# Redesigning a minibinder for a Ferrovum protein

The target is a cyclic nucleotide-binding domain-containing protein from an unclassified Ferrovum.

Target sequence: MTNFNFLVPPFDTLNMEQRRWVSASVDIEYYPEGEVVLSAEDKPNYLLMIIKGHVKHEEGGEISYIYGPDECFDARGIIAGQINGYFKTAEELIVYRIPKLTINKLIASNNEFGSLLFADLSNKLRAREERTSQRELH

Starting binder: DRLRELLERAERLLRRKREALRALIDLLDQFAEAAAEEGGFSEPAQDVFKRIGEVIDEVRGSGLEAVRDDLRDYIEERERRRRR

In silico complex, binder last:
């Protein structure tokens, strides 16, 4: 029985039925430090929420974002149907894994969940471009 | 000289690319807000979001940075040879 933390956005918007969908499908995975968790060779079948550890998302030879506890990856990959770059652990990692089918069902049935998920994606893309702009400016 | 002018043009194009990427991300944001107001994230709405994301990835991955870098390296190597 998995003790998923429903206090973390966007999961804090879910009603009891929707929470049961997540609880029925979620599992926990462990990855050692230095391991590639997701890459372009993988199918984006799960959204991963970090319980403990950090993950670096690398694209085109640069770090795009560093994910820490309570953050989810790779929501962009789930929506796009493919993963860009790779996600590598910076330390030992413990995650919840939520199946893509569960995520799609939540998006279709909960407008607020969808809004928060997409806003988080946009914010991460915006942060990536700001870091790129800062590096180019010196 | 002409080569340095071409490098400056490549730098201007990179700035325009970064501006376009920011504008596309803003478009993505505005679409998500509109979709939430108009009826939620139906499958067609998700397809539009996916399409905009694909364009963002294509523009970002255009390779213009490599062109600028190769041109700069060419110019610097030529200048190094002239100093010898």
């Amino acid at each position: 029985m998995t003790n998923f933390n429903f206090l973390v956005p966007p999961f804090d918007t879910l009603n009891m039925e929707q929470r049961r969908w997540v609880s029925a499908s979620v599992d926990i995975e462990y990855y050692p430090e230095g391991e590639v968790v997701l890459s372009a060779e993988d199918k984006p079948n799960y959204l991963l929420m970090i319980i403990k550890g950090h993950v670096k998302h690398e694209e085109g030879g640069e770090i795009s974002y560093i994910y820490g506890p309570d953050e989810c990856f790779d929501a962009r990959g789930i929506i796009a149907g493919q993963i860009n770059g790779y996600f590598k652990t910076a330390e030992e990692l413990i995650v919840y894994r939520i199946p893509k089918l569960t995520i799609n069902k939540l998006i279709a049935s909960n407008n607020e969940f969808g809004s928060l998920l997409f806003a988080d994606l946009s914010n991460k893309l915006r942060a990536r471009e700001e870091r790129t702009s800062q590096r180019e400016l010196h | 000289d002409r080569l340095r002018e071409l490098l400056e043009r490549a730098e201007r194009l990179l700035r325009r690319k970064r501006e376009a990427l920011r504008a596309l991300i803003d478009l993505l944001d505005q679409f998500a807000e509109a979709a939430a107001e108009e009826g939620g994230f139906s499958e067609p709405a998700q397809d539009v979001f996916k399409r905009i994301g694909e364009v963002i990835d294509e523009v970002r991955g255009s390779g213009l940075e490599a062109v600028r870098d190769d041109l700069r390296d060419y110019i610097e190597e030529r200048e190094r040879r002239r100093r010898r």

Every structure and binding change here comes from a computer model, and none has been measured.

## The binder's first helix and its neighbours

Before I put I25R on the order sheet, does it hurt binding? Yes, predicted binding suffers badly. The binder's I25 rests against the target's L125, R126 and E129, and with arginine there the model cannot settle on a reliable complex. Replacing a compact hydrophobic group with a positive charge, right beside the target's R126, is a plausible cause.

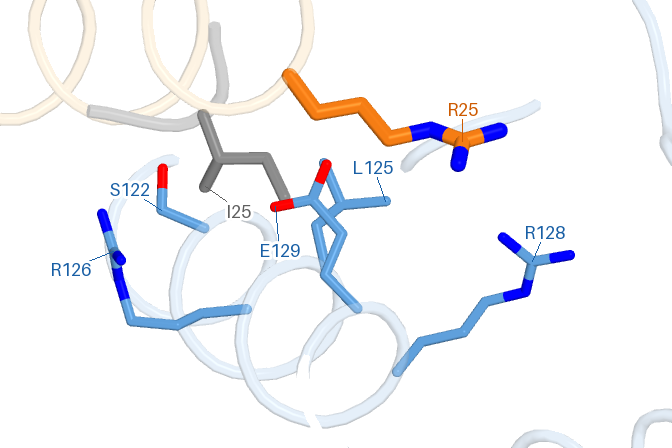
I25R near the target's L125, R126 and E129, with the old side chain gray, the new one orange and target residues blue. Dashes in these pictures mark polar contacts in a single prediction; the text follows the consensus of the predictions, so the two can differ.

Should I prioritize F49I when choosing binders to make? Yes, predicted binding rises, and this becomes the working design. On the second helix, phenylalanine touches the target's F118 and L121, while isoleucine keeps only F118. The binder's K50 also gains the target's I79, and its I25 loses E129. A smaller hydrophobic residue may let the helix seat better, though the contacts alone don't establish that.

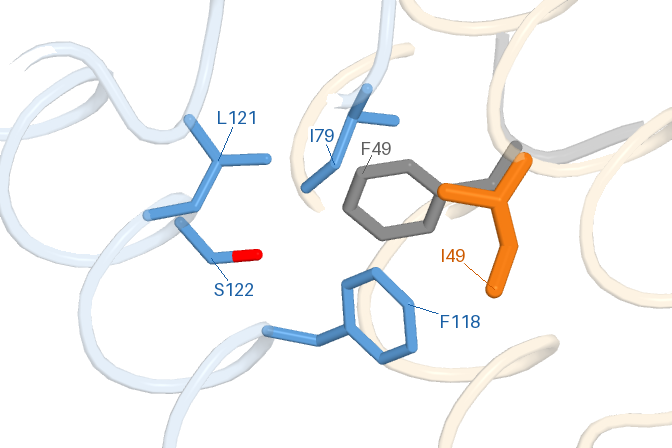
F49I with the target's I79, F118, L121 and S122.

Is the binder worse after R18N? Yes, it is predicted to bind less well, so R18 stays. In the working design, this first-helix arginine leans on the target's T132. Asparagine makes no lasting contact, probably because it is too short to reach.

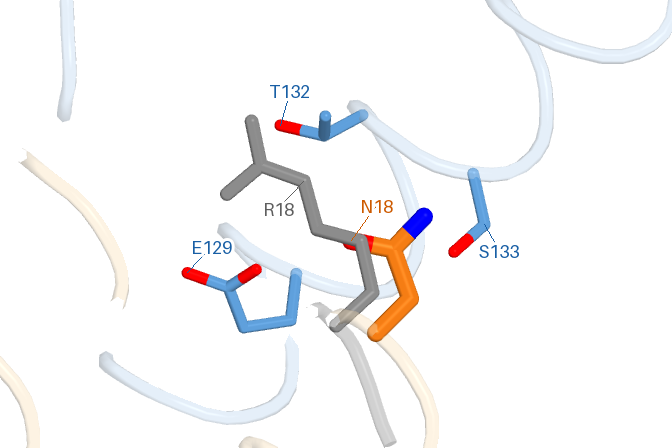
R18N near the target's E129, T132 and S133.

## The second helix and the target's hydrophobic surface

Suppose G53L+R60W+D73E were introduced: what would happen to binding? It is predicted to improve, and all three substitutions join the working design. Where glycine offers no contact, L53 reaches the target's I79, A80 and L121. W60 gives up arginine's salt bridge to the target's E129 and hydrogen bond to T132, but lies across L125, R128 and E129 and no longer puts a positive charge beside R128.

Position 73, on the third helix, stays clear of the target, while the binder's R22 gains a salt bridge to E129. Added hydrophobic packing is a likely explanation, but no single substitution can take the credit.

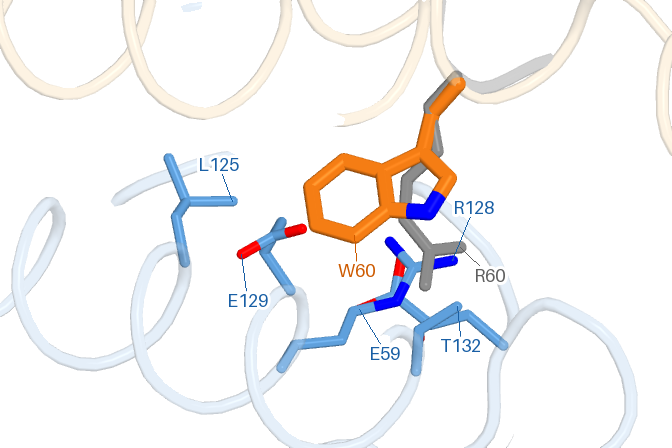
R60W with the target's L125, R128, E129 and T132.

Can Q46M be regarded as beneficial? Yes, the model favors it, and it is carried forward. Glutamine at this second-helix position touches the target's I107, whereas methionine settles against I79 and F118. A flexible, nonpolar side chain probably suits those oily neighbours better than an amide does.

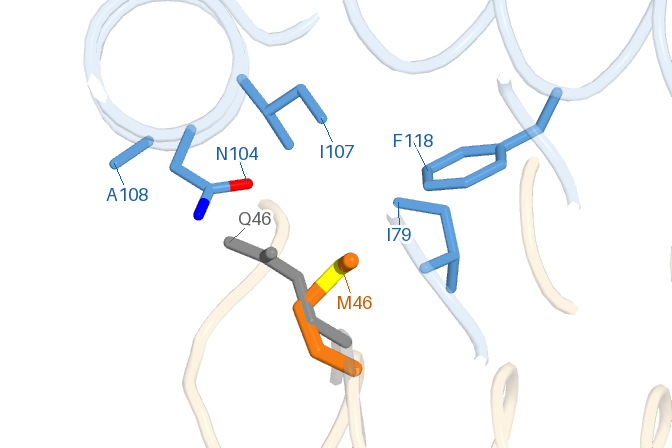
Q46M among the target's I79, I107 and F118.

## Across both binding helices and their connecting loop

If I order I25L+D29E+L53I, am I hurting binding? Yes, predicted binding drops sharply, and the working design stands. L25 keeps the target's L125 and R126 but loses S122. E29 retains the salt bridge to R126 and hydrogen-bonds to S122, but no longer nestles against R126. I53 holds I79 and lets go of L121. These conservative changes may together loosen a close fit, though this round cannot apportion the blame.

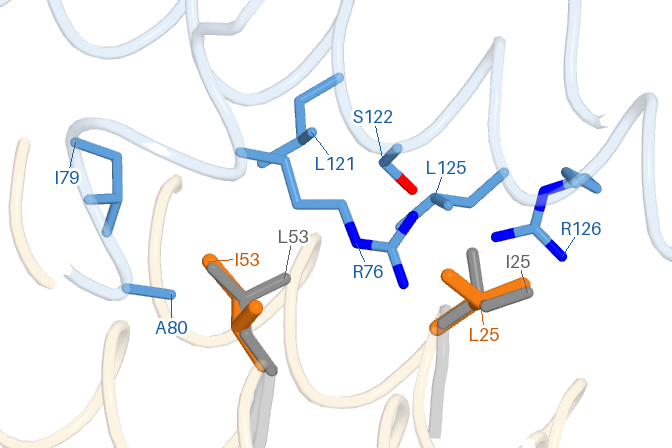
L53I and I25L with the target's I79, L121, S122, L125 and R126.

Does M46Q+L53M+W60Y deserve priority? No, predicted binding falls, so it is set aside. Q46 leaves the target's I79 and F118 and only grazes N104 and I107. Y60 keeps R128 but loses L125 and E129. M53 actually broadens its contacts, adding the target's R76 and A80, and the binder's D57 gains a salt bridge to R128. Undoing the favorable Q46M probably contributes, and the smaller footprint at 60 may too.

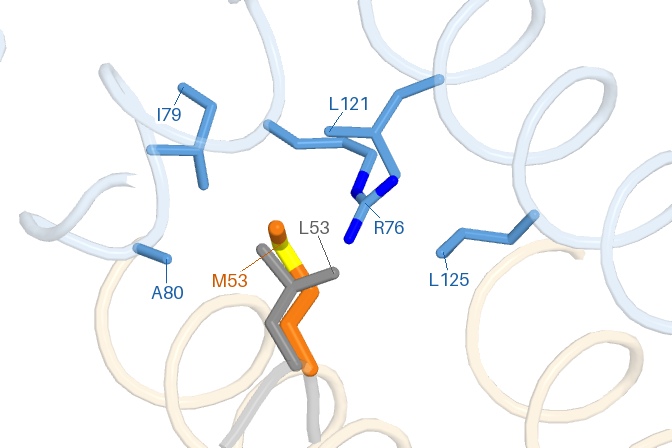
L53M with the target's R76, I79, A80 and L121.

Would D26Y+F41M+E65D leave a worse binder than the working design? Yes, far worse by prediction, and it is dropped. In the binder's loop, F41 spans the target's I107, N111, G114, S115 and F118, whereas methionine reaches only I107 and F118. Y26 forfeits the salt bridge to R126. On the third helix, D65 puts negative charge near the target's E136, which E65 only brushes. Any of these could matter, including the loss of a flat ring that covers a broad patch.

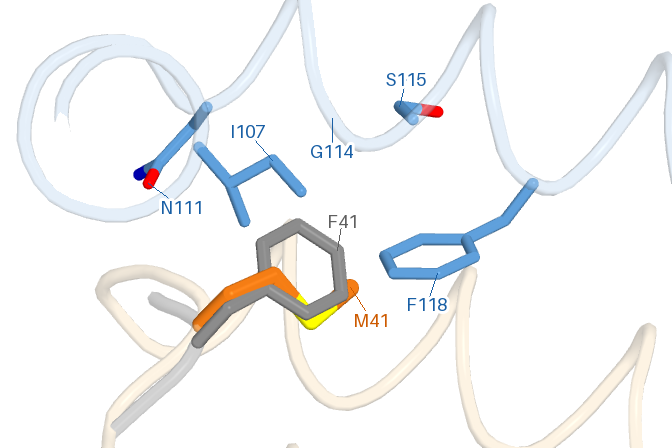
F41M with the target's I107, N111, G114, S115 and F118.

## The third helix and the contact with F118

What would happen if R82A were introduced? Predicted binding hardly changes, and R82 stays. This position lies near the end of the binder's third helix, where neither arginine nor alanine has a steady contact with the target.

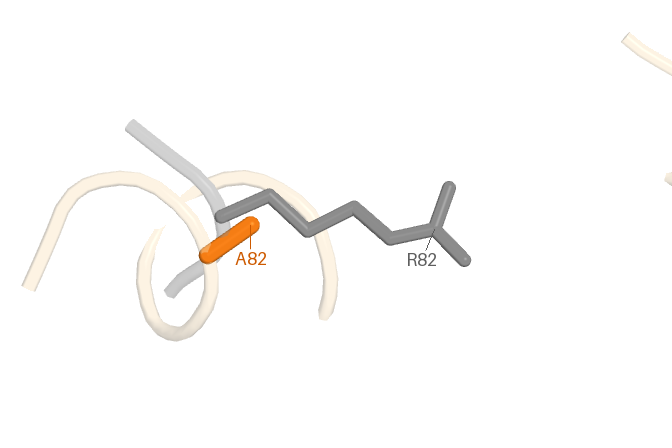
R82A, with the old binder laid onto the new pose and no target residue close enough to draw.

Is A32V beneficial for engaging the target? It is inconsequential in the model and is not adopted. Both side chains touch the target's F118 from the first helix, while the binder's D29 trades packing against S122 for a hydrogen bond. There seems to be room for valine, but its extra bulk finds no new partner.

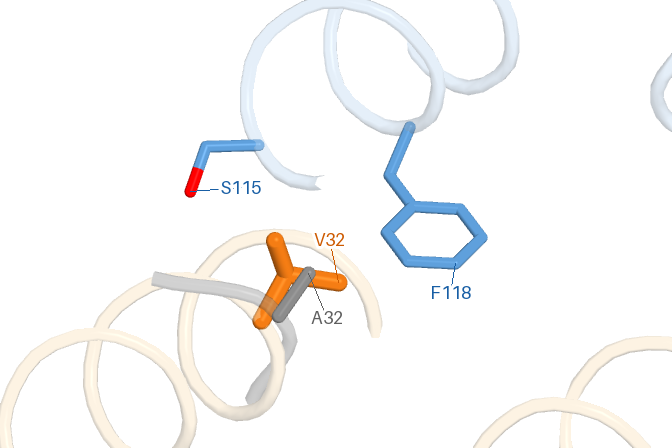
A32V beside the target's S115 and F118.

Before I order E76R, should I worry that it hurts binding? No, it is predicted to be essentially neutral, and the binder keeps E76. Neither residue engages the target from this third-helix position, which probably explains why even a charge reversal goes unnoticed.

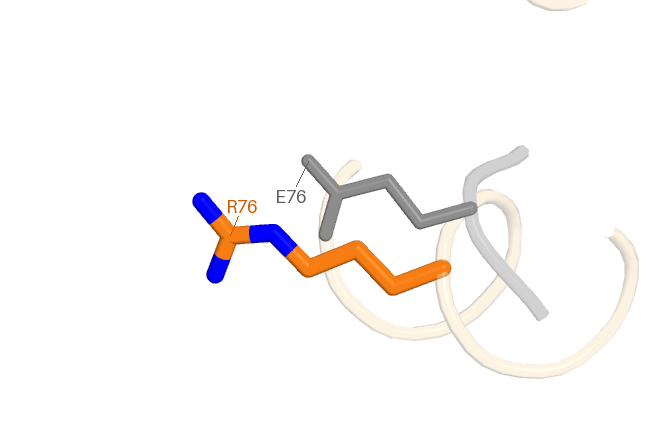
E76R on the binder, with no target residue close enough to draw.

## Along the second helix

Should W60F+G61N+I75V move up my list? There is no particular reason: predicted binding is about the same, and the working design is retained. F60 keeps the target's R128 and E129 but loses L125, which the binder's I56 now touches. N61 skims R128, and position 75 remains out of contact. The binder's D26 also loses its salt bridge to R126, and its D57 sits near the like-charged target E59. Phenylalanine appears tolerable here, perhaps because a neighbour covers L125.

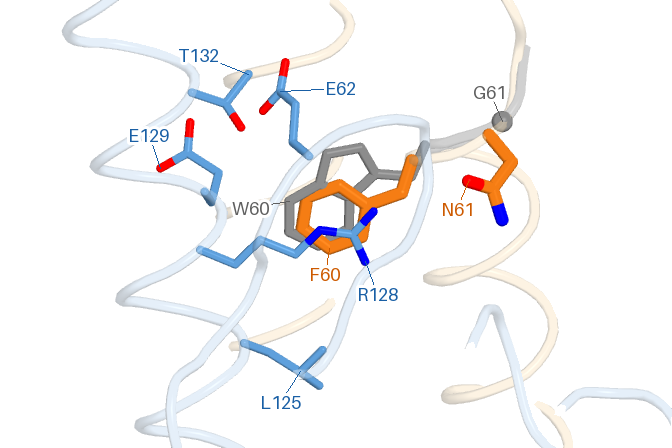
W60F and G61N near the target's L125, R128, E129 and T132.

Is the binder worse after L53I alone? No, it is expected to bind about as well, and L53 stays. Isoleucine keeps the target's I79 and loses L121, so that second contact seems dispensable. This suggests that the steep decline with I25L+D29E+L53I comes from the first-helix substitutions, or from the combination.

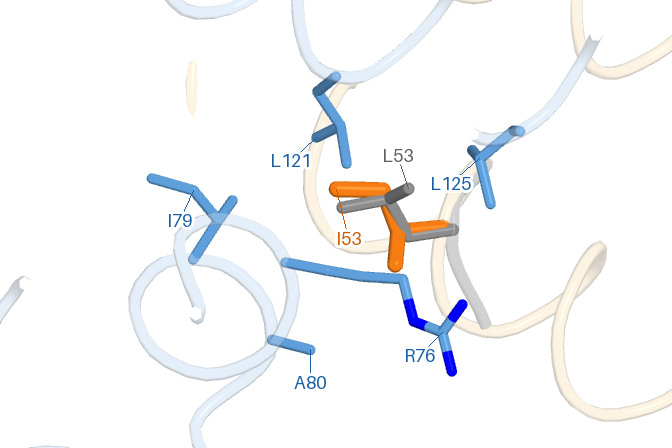
L53I with the target's I79, A80 and L121.

Suppose we introduce K50F: how would binding respond? The model expects little change, so K50 remains. Lysine and phenylalanine both rest on the target's A80. Lysine's carbon chain may already supply all the packing that this small residue can use.

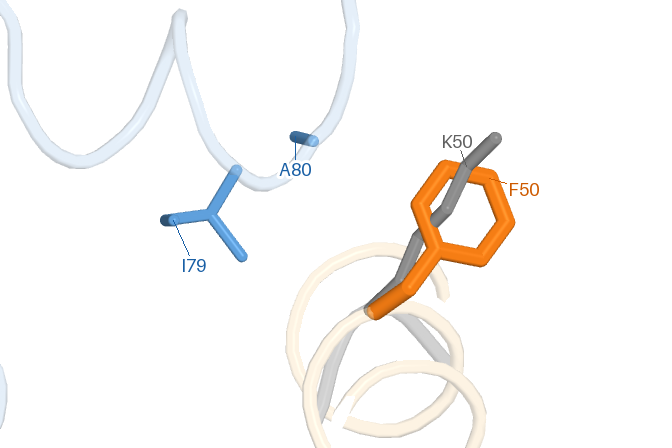
K50F beside the target's I79 and A80.

## Polar contacts along the interface

Can R22N+E65K+R68H be counted as beneficial? No, it is predicted to be detrimental and is left behind. N22 still touches the target's E129 but cannot form arginine's salt bridge. H68 loses the bridge to E136, while K65 lies against E136 without forming one. Losing two charge pairs is a reasonable explanation, although their separate costs are unknown.

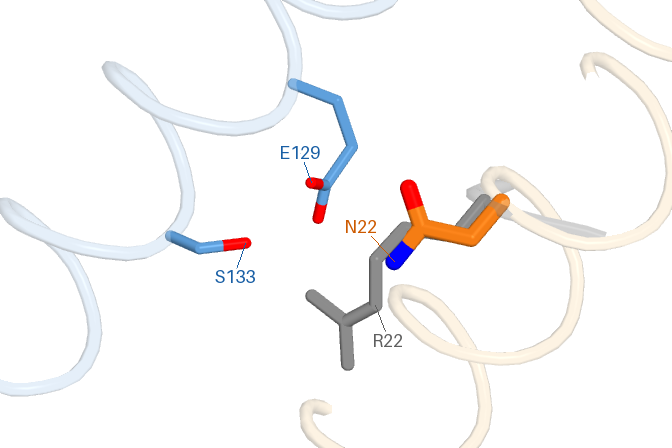
R22N near the target's E129 and S133.

Would putting A36L+M46N+K50R on the order sheet hurt binding? Yes, the predicted loss is large, and none of these is kept. L36 preserves the backbone hydrogen bond to the target's N111 and adds contact with G114 and S115, but the binder's F41 loses N111 and G114. N46 trades packing on I79 and F118 for a hydrogen bond to I79's backbone. R50 hydrogen-bonds to A80's backbone and reaches Q82.

Leucine may crowd the loop's phenylalanine, and the new hydrogen bonds may be poor compensation for methionine's packing, but this round cannot separate those effects.

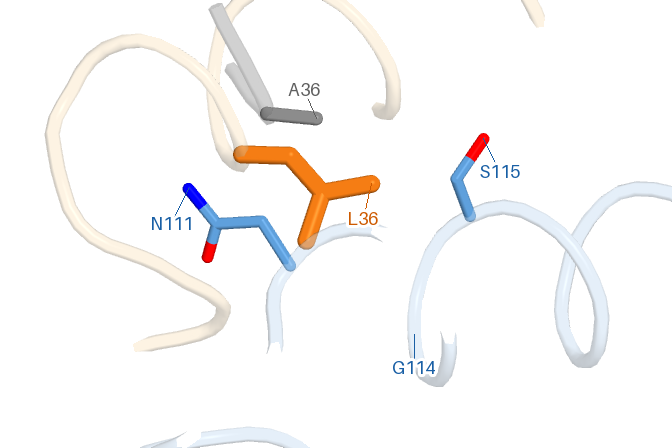
A36L with the target's N111, G114 and S115.

Is D29Q worth prioritizing? Not particularly, since predicted binding is about unchanged, and D29 stays. Glutamine still touches the target's S122 and replaces the salt bridge to R126 with a hydrogen bond. A neutral polar partner seems sufficient here.

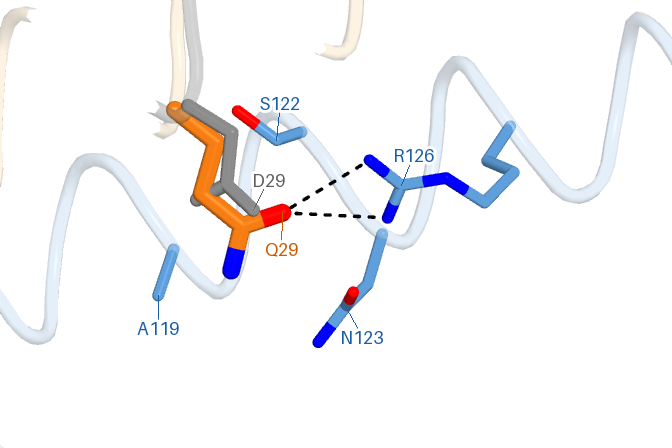
D29Q with the target's S122 and R126.

## What the target favors

The best design overall carries Q46M+F49I+G53L+R60W+D73E. It is predicted to bind far better than the starting binder, with a confidently modelled interface.

Final binder: DRLRELLERAERLLRRKREALRALIDLLDQFAEAAAEEGGFSEPAMDVIKRILEVIDEVWGSGLEAVRDDLREYIEERERRRRR

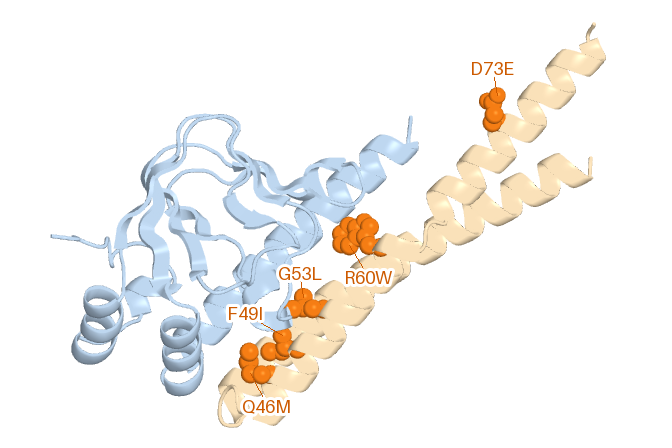
The final complex, with the target pale blue, the binder pale orange and side chains that differ from the start as orange spheres.

The predictions favor hydrophobic coverage of the target's I79, F118 and L125. On the binder, that means methionine at 46 and isoleucine at 49, each an improvement on its own, with leucine or isoleucine at 53. Position 60 suits tryptophan, with phenylalanine tolerated in the one combination tried. I25 and the loop's F41 are worth preserving, although F41 was only changed alongside other residues.

Around that core, the model favors a long side chain like arginine at binder position 18, and its best design pairs R22 and R68 with the target's E129 and E136. Binder D26 and D29 face the target's R126, though either salt bridge can disappear with little predicted cost.

Avoid arginine at binder position 25, asparagine at 18 and polar amides at 46, and be wary of I25L with D29E, or of bulk at 36 beside F41. The substitutions tried alone at binder positions 32, 50, 76 and 82 offer no predicted gain.